Designing a minibinder against a Roadblock/LAMTOR2 domain protein

The target is a Roadblock/LAMTOR2 domain-containing protein from Teredinibacter turnerae.

Target sequence: MSQLHLKRALLELSLEHGVIGCALVATDTGFVFASTLVQSEFEIIAESARDYWILHTKNTQAFDRLGDVRNISVQHQKGLLNVQPCDDQTLLVTLAKLGHVQWQNWPEKVANLAKNLSVSAN

Starting binder sequence: SSEEEEEQAEQNAEDMVIAQIIIDHVYEEQPDNEELDYIISLGRIFIKNPEIFDTAVEIIERYRAANQ

Co-folded model of the target and the binder:
Amino acid sequence: MSQLHLKRALLELSLEHGVIGCALVATDTGFVFASTLVQSEFEIIAESARDYWILHTKNTQAFDRLGDVRNISVQHQKGLLNVQPCDDQTLLVTLAKLGHVQWQNWPEKVANLAKNLSVSAN
Amino acid sequence: SSEEEEEQAEQNAEDMVIAQIIIDHVYEEQPDNEELDYIISLGRIFIKNPEIFDTAVEIIERYRAANQ
Repeated sequence: MSQLHLKRALLELSLEHGVIGCALVATDTGFVFASTLVQSEFEIIAESARDYWILHTKNTQAFDRLGDVRNISVQHQKGLLNVQPCDDQTLLVTLAKLGHVQWQNWPEKVANLAKNLSVSAN
Repeated sequence: SSEEEEEQAEQNAEDMVIAQIIIDHVYEEQPDNEELDYIISLGRIFIKNPEIFDTAVEIIERYRAANQ
């Protein structure tokens, strides 16, 4: 069942040491269609994080020389908000404690999650 | 309804896999109390069968009690 594979992948990311929560957000609408936190505060955070992505990527050519955006990280005093594309239509929003998540490994983990999204779509 | 029974069995099997992942994580990583509370909340989100969820919580609470 392809939905189970997506749930397992998201769960495993959410269990990584230092992760406070993860959400899958539709890029075009901001709809949170999967989340590891049920608090309404996290849904607002995930929607706002999607707005950062849209602001940076929409209708601007200022960053063309840098290539495609790989991710957005916003560091707060007590935590970090990370936004990464999973596929054309989906963002992974991660809220994490500072200094715990090994972000250099994160692109590979997100690629694995995105593979499960592609299987579900097919 | 046999179709309903098959769907429930598939859901229960999924829930058991999720519960096992969570329990294995607890024993492998030895999380602190705050982390255990978060892990329980993940179980509440991902495990739909309440009996399977309650069993997972009982195991986690026994771990918490044994490691205080």

All structures and outcomes described here are computed predictions, and none is an experimental measurement.

Step 1. The mutation F46D changes a phenylalanine in the binder's second helix that rests against target K7, L11 and T36. It is predicted to weaken binding greatly, and the starting design remains the running best. The variant has no reliably modelled position on the target, so its contacts cannot be described. Aspartate is short and charged, and it probably cannot replace a ring that covers a leucine and the nonpolar parts of a lysine and a threonine.

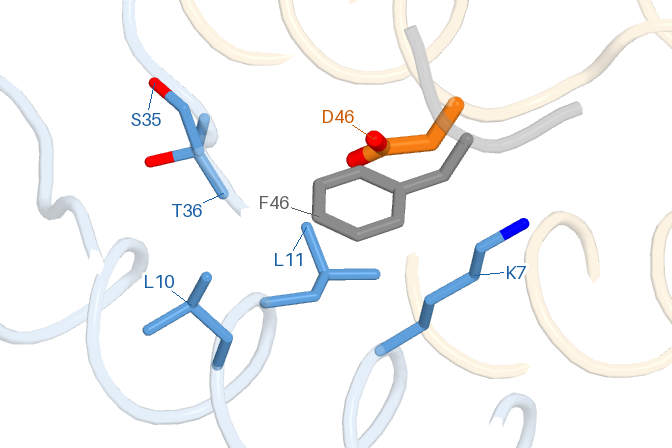
Close-up of F46D with target K7, L10, L11, S35 and T36, showing the old side chain in gray, the new one in orange and the target's residues in blue. Each close-up shows one of several predicted models, with close polar atoms joined by dashes; a bond that most other predictions lack is treated as absent in the text.

Step 2. F46L puts leucine in place of the same ring, which contacts target K7, L11 and T36. The variant scores far below the starting design and is dropped. Again, its placement on the target is uncertain. Since leucine is nonpolar, the two results together suggest that hydrophobicity alone is insufficient here and that the size or flat shape of phenylalanine matters.

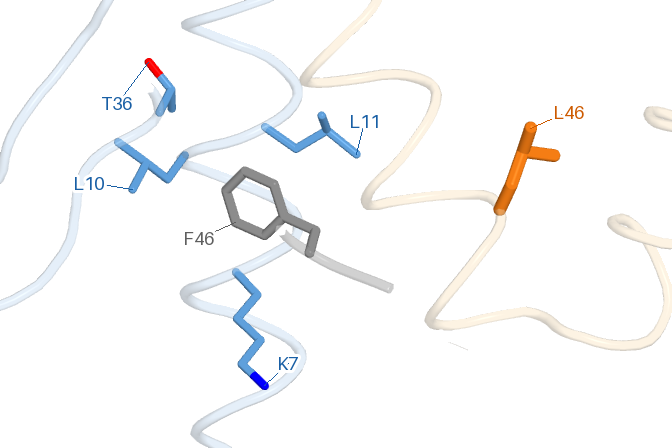
Close-up of F46L, overlaid on the earlier design's pose, with target K7, L10, L11 and T36.

Step 3. L42Y alters the binder's second helix one turn earlier, where leucine touches target L11, S14, L15 and T36. The modelled interface improves greatly, and this variant becomes the running best. Y42 keeps those contacts, extends to target I20 and forms hydrogen bonds to the backbone of S14 and I20. Binder Y38 meanwhile gives up its own bond to the I20 backbone. Tyrosine probably suits the site because its ring covers nonpolar surface while its hydroxyl reaches polar main-chain groups beyond.

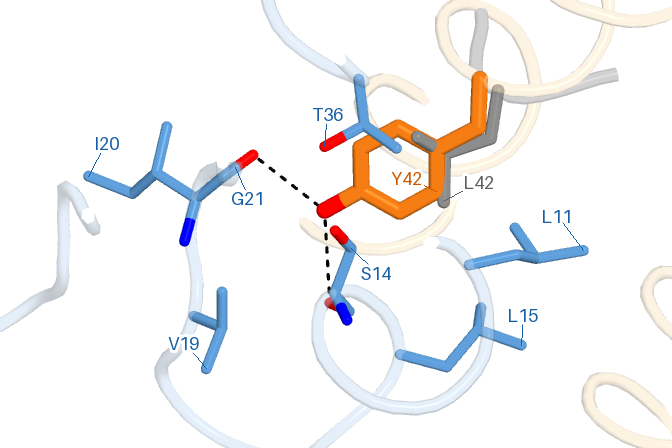
Close-up of L42Y with target L11, S14, L15, V19, I20, G21 and T36.

Step 4. K48D reverses the charge of a binder loop residue that only grazes target K7. The mutation is predicted to strengthen binding and is carried forward alongside L42Y. D48 makes no persistent contact with the target, so a new salt bridge does not account for the gain. A likelier reason is relief of repulsion, since the old lysine places a positive charge near that of target K7.

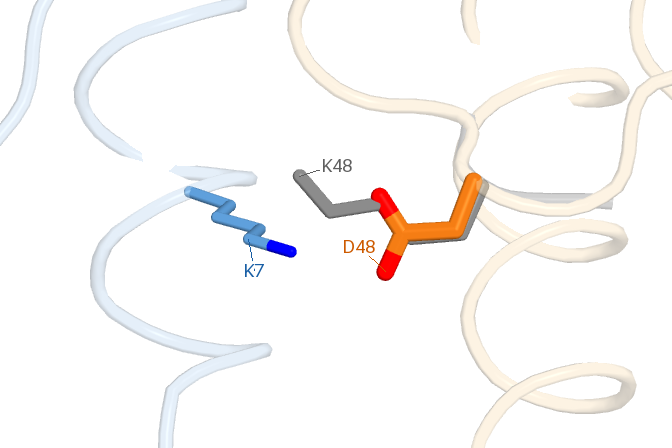
Close-up of K48D with target K7.

Step 5. Y42L returns leucine to binder position 42, where tyrosine contacts target L11, S14, L15, I20 and T36 and bonds to the backbone of S14 and I20. This design is predicted to bind much more weakly than the running best, so tyrosine stays. Leucine loses the I20 contact and the hydrogen bonds, and binder F46 no longer touches target S35. Binder Y38 regains its bond to the I20 backbone, which apparently does not compensate. The advantage of Y42 therefore holds with D48 present too.

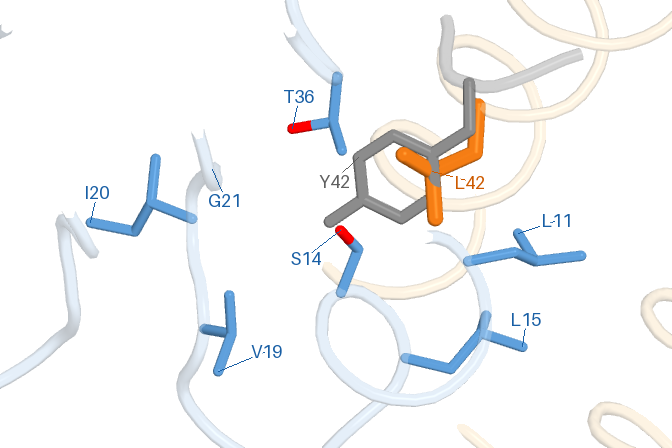
Close-up of Y42L with target L11, S14, L15, V19, I20, G21 and T36.

Step 6. H25W enlarges a histidine in the binder's first helix that lies against target L15. The modelled interface deteriorates sharply, and the mutation is discarded. No dependable arrangement of the complex emerges. Tryptophan often sits well against leucine, but its double ring may be too bulky for this spot.

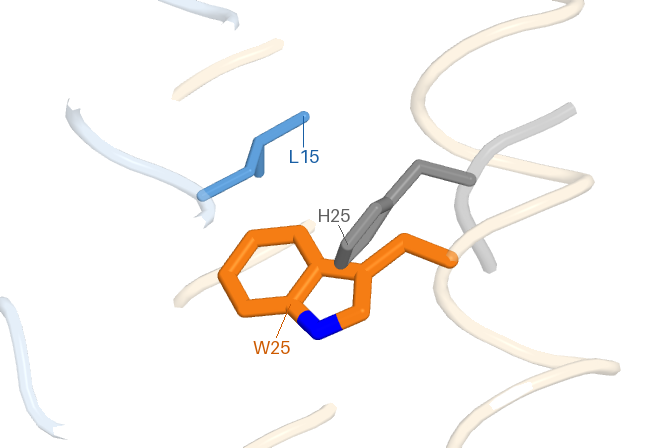
Close-up of H25W with target L15.

Step 7. H25Q exchanges the same binder histidine, the neighbor of target L15, for glutamine. The variant scores far below the running best and is set aside. Its position on the target is also unresolved. Glutamine is close to histidine in size and can form hydrogen bonds, so excess bulk cannot be the whole explanation at this position. The compact ring itself may be what fits.

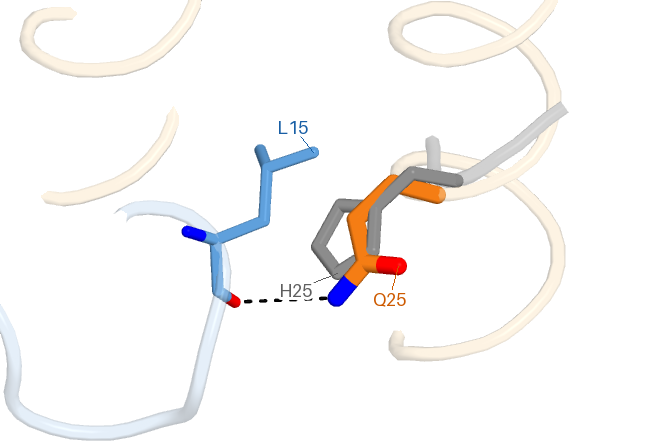
Close-up of H25Q with target L15.

Step 8. H25K replaces the binder ring beside target L15 with a flexible, positively charged chain. It is predicted to weaken binding severely, and H25 is retained. K25 still touches L15. Elsewhere, binder D32 gains a salt bridge with target K97, and binder V17 loses contact with target L4. These contacts do not readily explain so large a loss, although all three substitutions are consistent with a preference for histidine's particular shape and polarity.

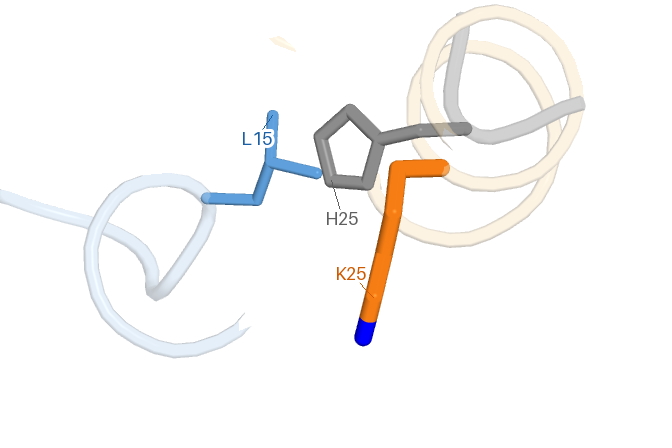
Close-up of H25K with target L15.

Step 9. A13E places a negative charge in the binder's first helix, where alanine just brushes target M1. Predicted binding is essentially unchanged, and the running best keeps its alanine. E13 finds no lasting partner on the target. The position probably lies too far toward the edge of the interface for this change to matter.

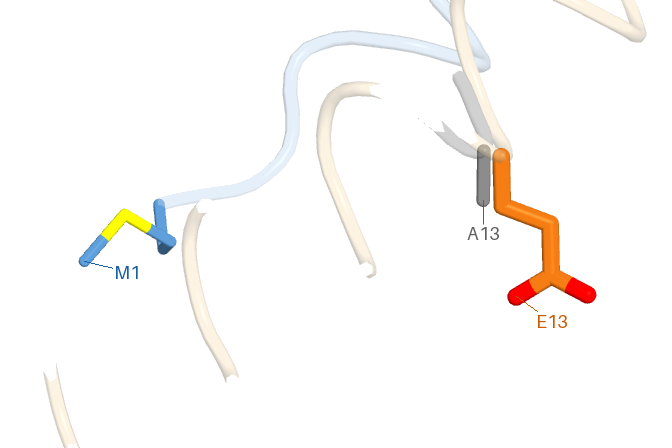
Close-up of A13E with target M1.

Step 10. E35I changes a glutamate in the binder's second helix that forms a hydrogen bond with target H17. The variant is predicted to bind more weakly and is not kept. I35 makes only a glancing contact with target K97, and binder Y42 loses its contact with target I20. A nonpolar side chain cannot hydrogen-bond to this stretch of the target, and the disturbance at Y42 may add to the cost.

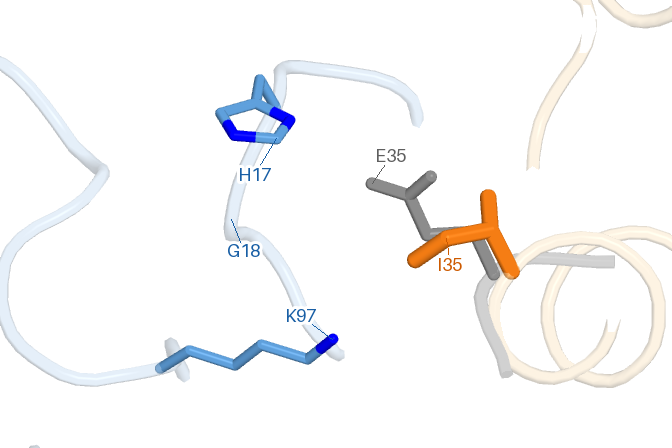
Close-up of E35I with target H17, G18 and K97.

Step 11. E35L substitutes leucine for the same binder glutamate, the partner of target H17. This design scores far below the running best, which stays as it is. L35 merely skims target V19 and K97, and binder Y42 again loses contact with target I20. Both nonpolar residues seem to give up a polar interaction for very little packing. The contacts do not show why leucine costs more than isoleucine.

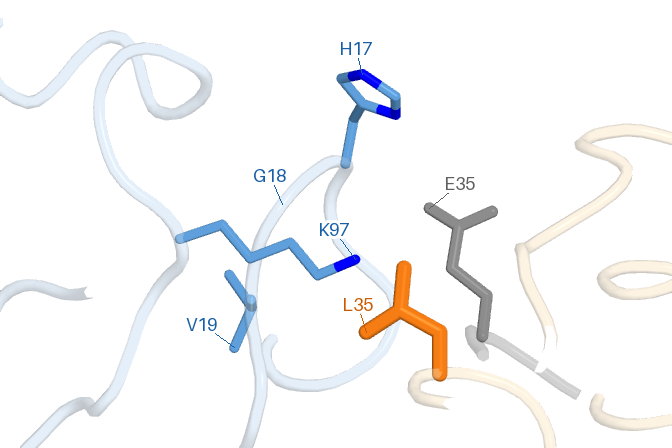
Close-up of E35L with target H17, G18, V19 and K97.

Step 12. Y42M puts methionine in place of the binder tyrosine that spans target L11, S14, L15, I20 and T36 and bonds to the target's backbone. The modelled interface deteriorates greatly, so Y42 is retained. M42 touches L11, S14 and T36 but loses L15, I20 and the hydrogen bonds. Binder D32 gains a salt bridge with target K97, while binder V17 parts from target L4. Like leucine, methionine offers neither a broad ring nor a hydroxyl, and the site probably benefits from both, although these variants do not separate their contributions.

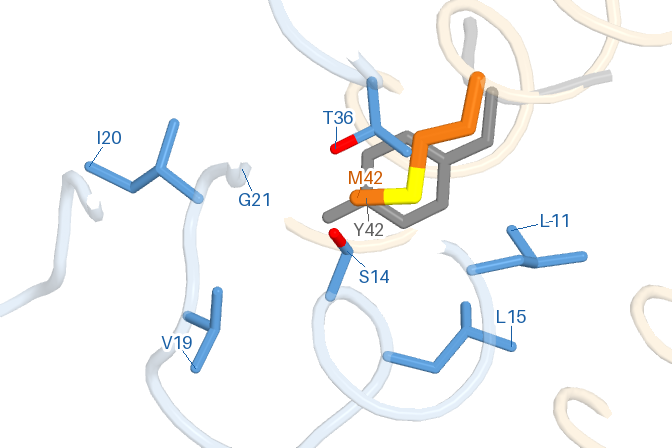
Close-up of Y42M with target L11, S14, L15, V19, I20, G21 and T36.

Step 13. I45R changes an isoleucine in the binder's second helix that nestles against target T36, L37 and V38. The mutation is predicted to weaken binding and is left out. R45 forms a hydrogen bond to the backbone of target S35 and a salt bridge with target E43, but the original packing disappears. The new polar interactions must compete with water, and they are probably worth less than the nonpolar contact they replace.

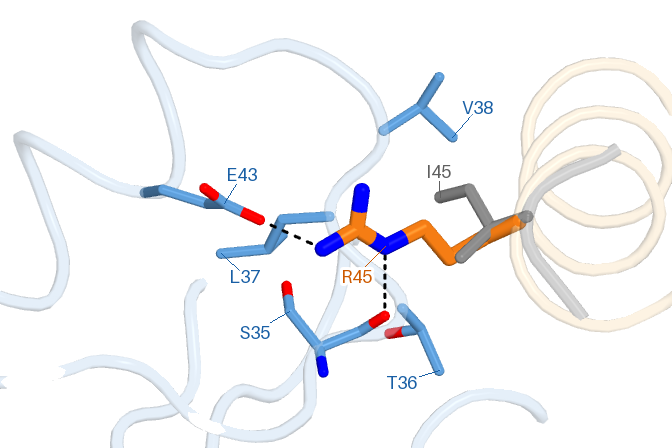
Close-up of I45R with target S35, T36, L37, V38 and E43.

Step 14. E35K reverses the charge of the binder glutamate that hydrogen-bonds to target H17. The variant is predicted to bind more tightly and becomes the running best, with L42Y and K48D still in place. K35 gives up the H17 bond, instead bonding to the backbone of target S14, E16 and V19 and lying against L15. Backbone carbonyls at the end of a helix carry partial negative charge, which probably makes this a good site for lysine's amino group. The H17 bond thus appears dispensable when other polar interactions replace it, something isoleucine and leucine cannot provide.

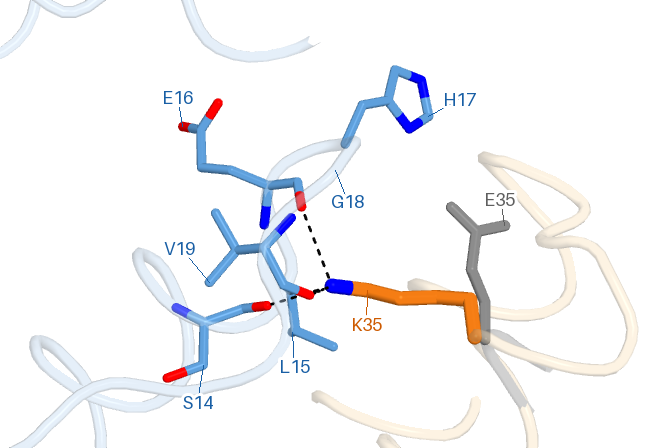
Close-up of E35K with target S14, L15, E16, H17, G18 and V19.

Step 15. Y38L shortens a tyrosine in the binder's second helix that now contacts only target I20. The variant scores about level with the running best and is not adopted. L38 preserves the I20 contact. Binder I18 comes to touch target K7, and the backbone of binder F46 gains a hydrogen bond to the same lysine. With Y42 and K35 bonding to the nearby target backbone, position 38 may need only to supply some nonpolar surface.

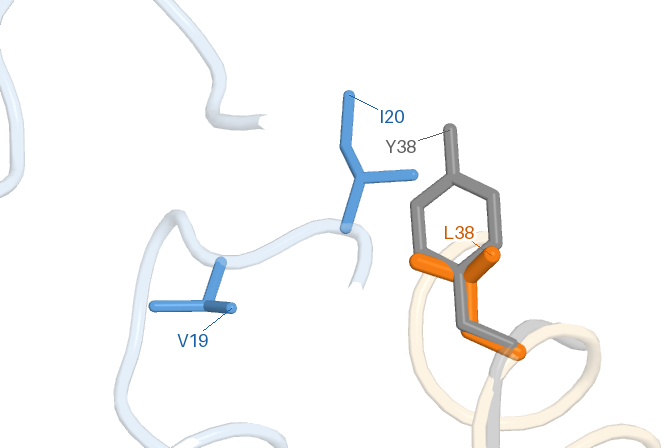
Close-up of Y38L with target V19 and I20.

Step 16. Y38R puts arginine in place of the same binder tyrosine next to target I20. Predicted binding hardly changes, and Y38 stays. R38 maintains the I20 contact and adds a salt bridge with target E41. The backbone of binder F46 gains a hydrogen bond to target K7, while binder Y42 loses one to the backbone of target V19. These gains and losses may cancel, and arginine's long hydrocarbon stem seems to cover I20 adequately.

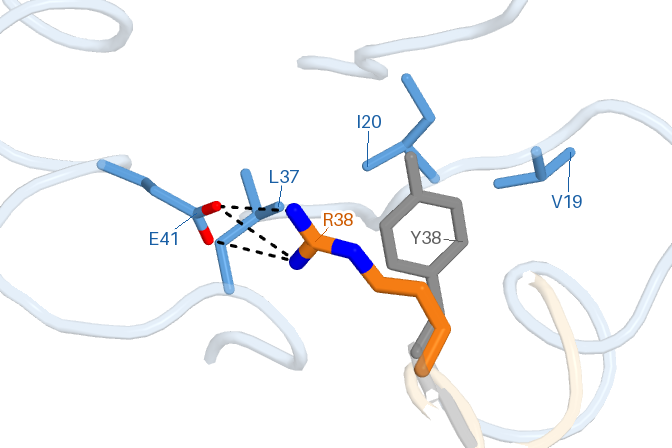
Close-up of Y38R with target V19, I20, L37 and E41.

The best design overall is the one from step 14, carrying E35K/L42Y/K48D. It scores far above the starting design, and its interface is modelled with confidence.

Final binder sequence: SSEEEEEQAEQNAEDMVIAQIIIDHVYEEQPDNEKLDYIISYGRIFIDNPEIFDTAVEIIERYRAANQ

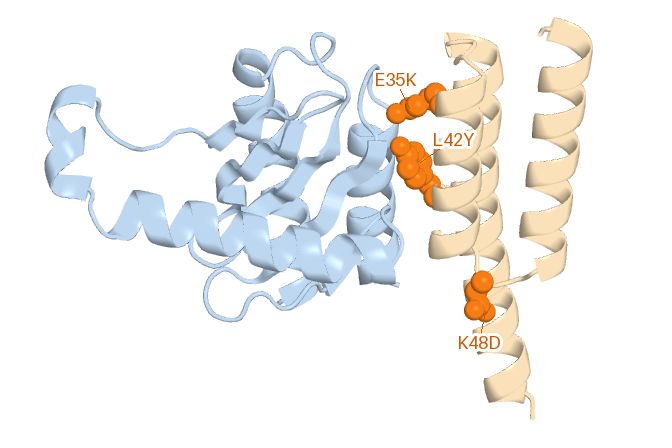
The whole final complex, with the target in pale blue, the binder in pale orange and the side chains that differ from the start as orange spheres.

Against this target, the predictions favor a binder that covers the nonpolar surface around target L11, L15 and T36 and hydrogen-bonds to the backbone between S14 and I20. Binder position 42 does both jobs and is best served by tyrosine. Position 35 favors lysine, which reaches the same stretch of backbone. Position 46 favors phenylalanine against target K7, L11, S35 and T36, and position 45 favors nonpolar isoleucine against T36, L37 and V38. Position 25 favors histidine, which in the final model both touches target L15 and bonds to its backbone.

The model also places binder E14, I18, I21 and I22 along target L4, R8 and L11, binder I39 against target L15, and binder E34 in a salt bridge with target K97, although no mutation tests these positions. Binder position 38 accepts tyrosine, leucine or arginine beside target I20, and position 13 accepts alanine or glutamate. At position 48, near target K7, aspartate is preferred to lysine.

The predictions argue against leucine or methionine at binder position 42, aspartate or leucine at 46, isoleucine or leucine at 35, and tryptophan, glutamine or lysine at 25. They also discourage trading the nonpolar packing at position 45 for a salt bridge.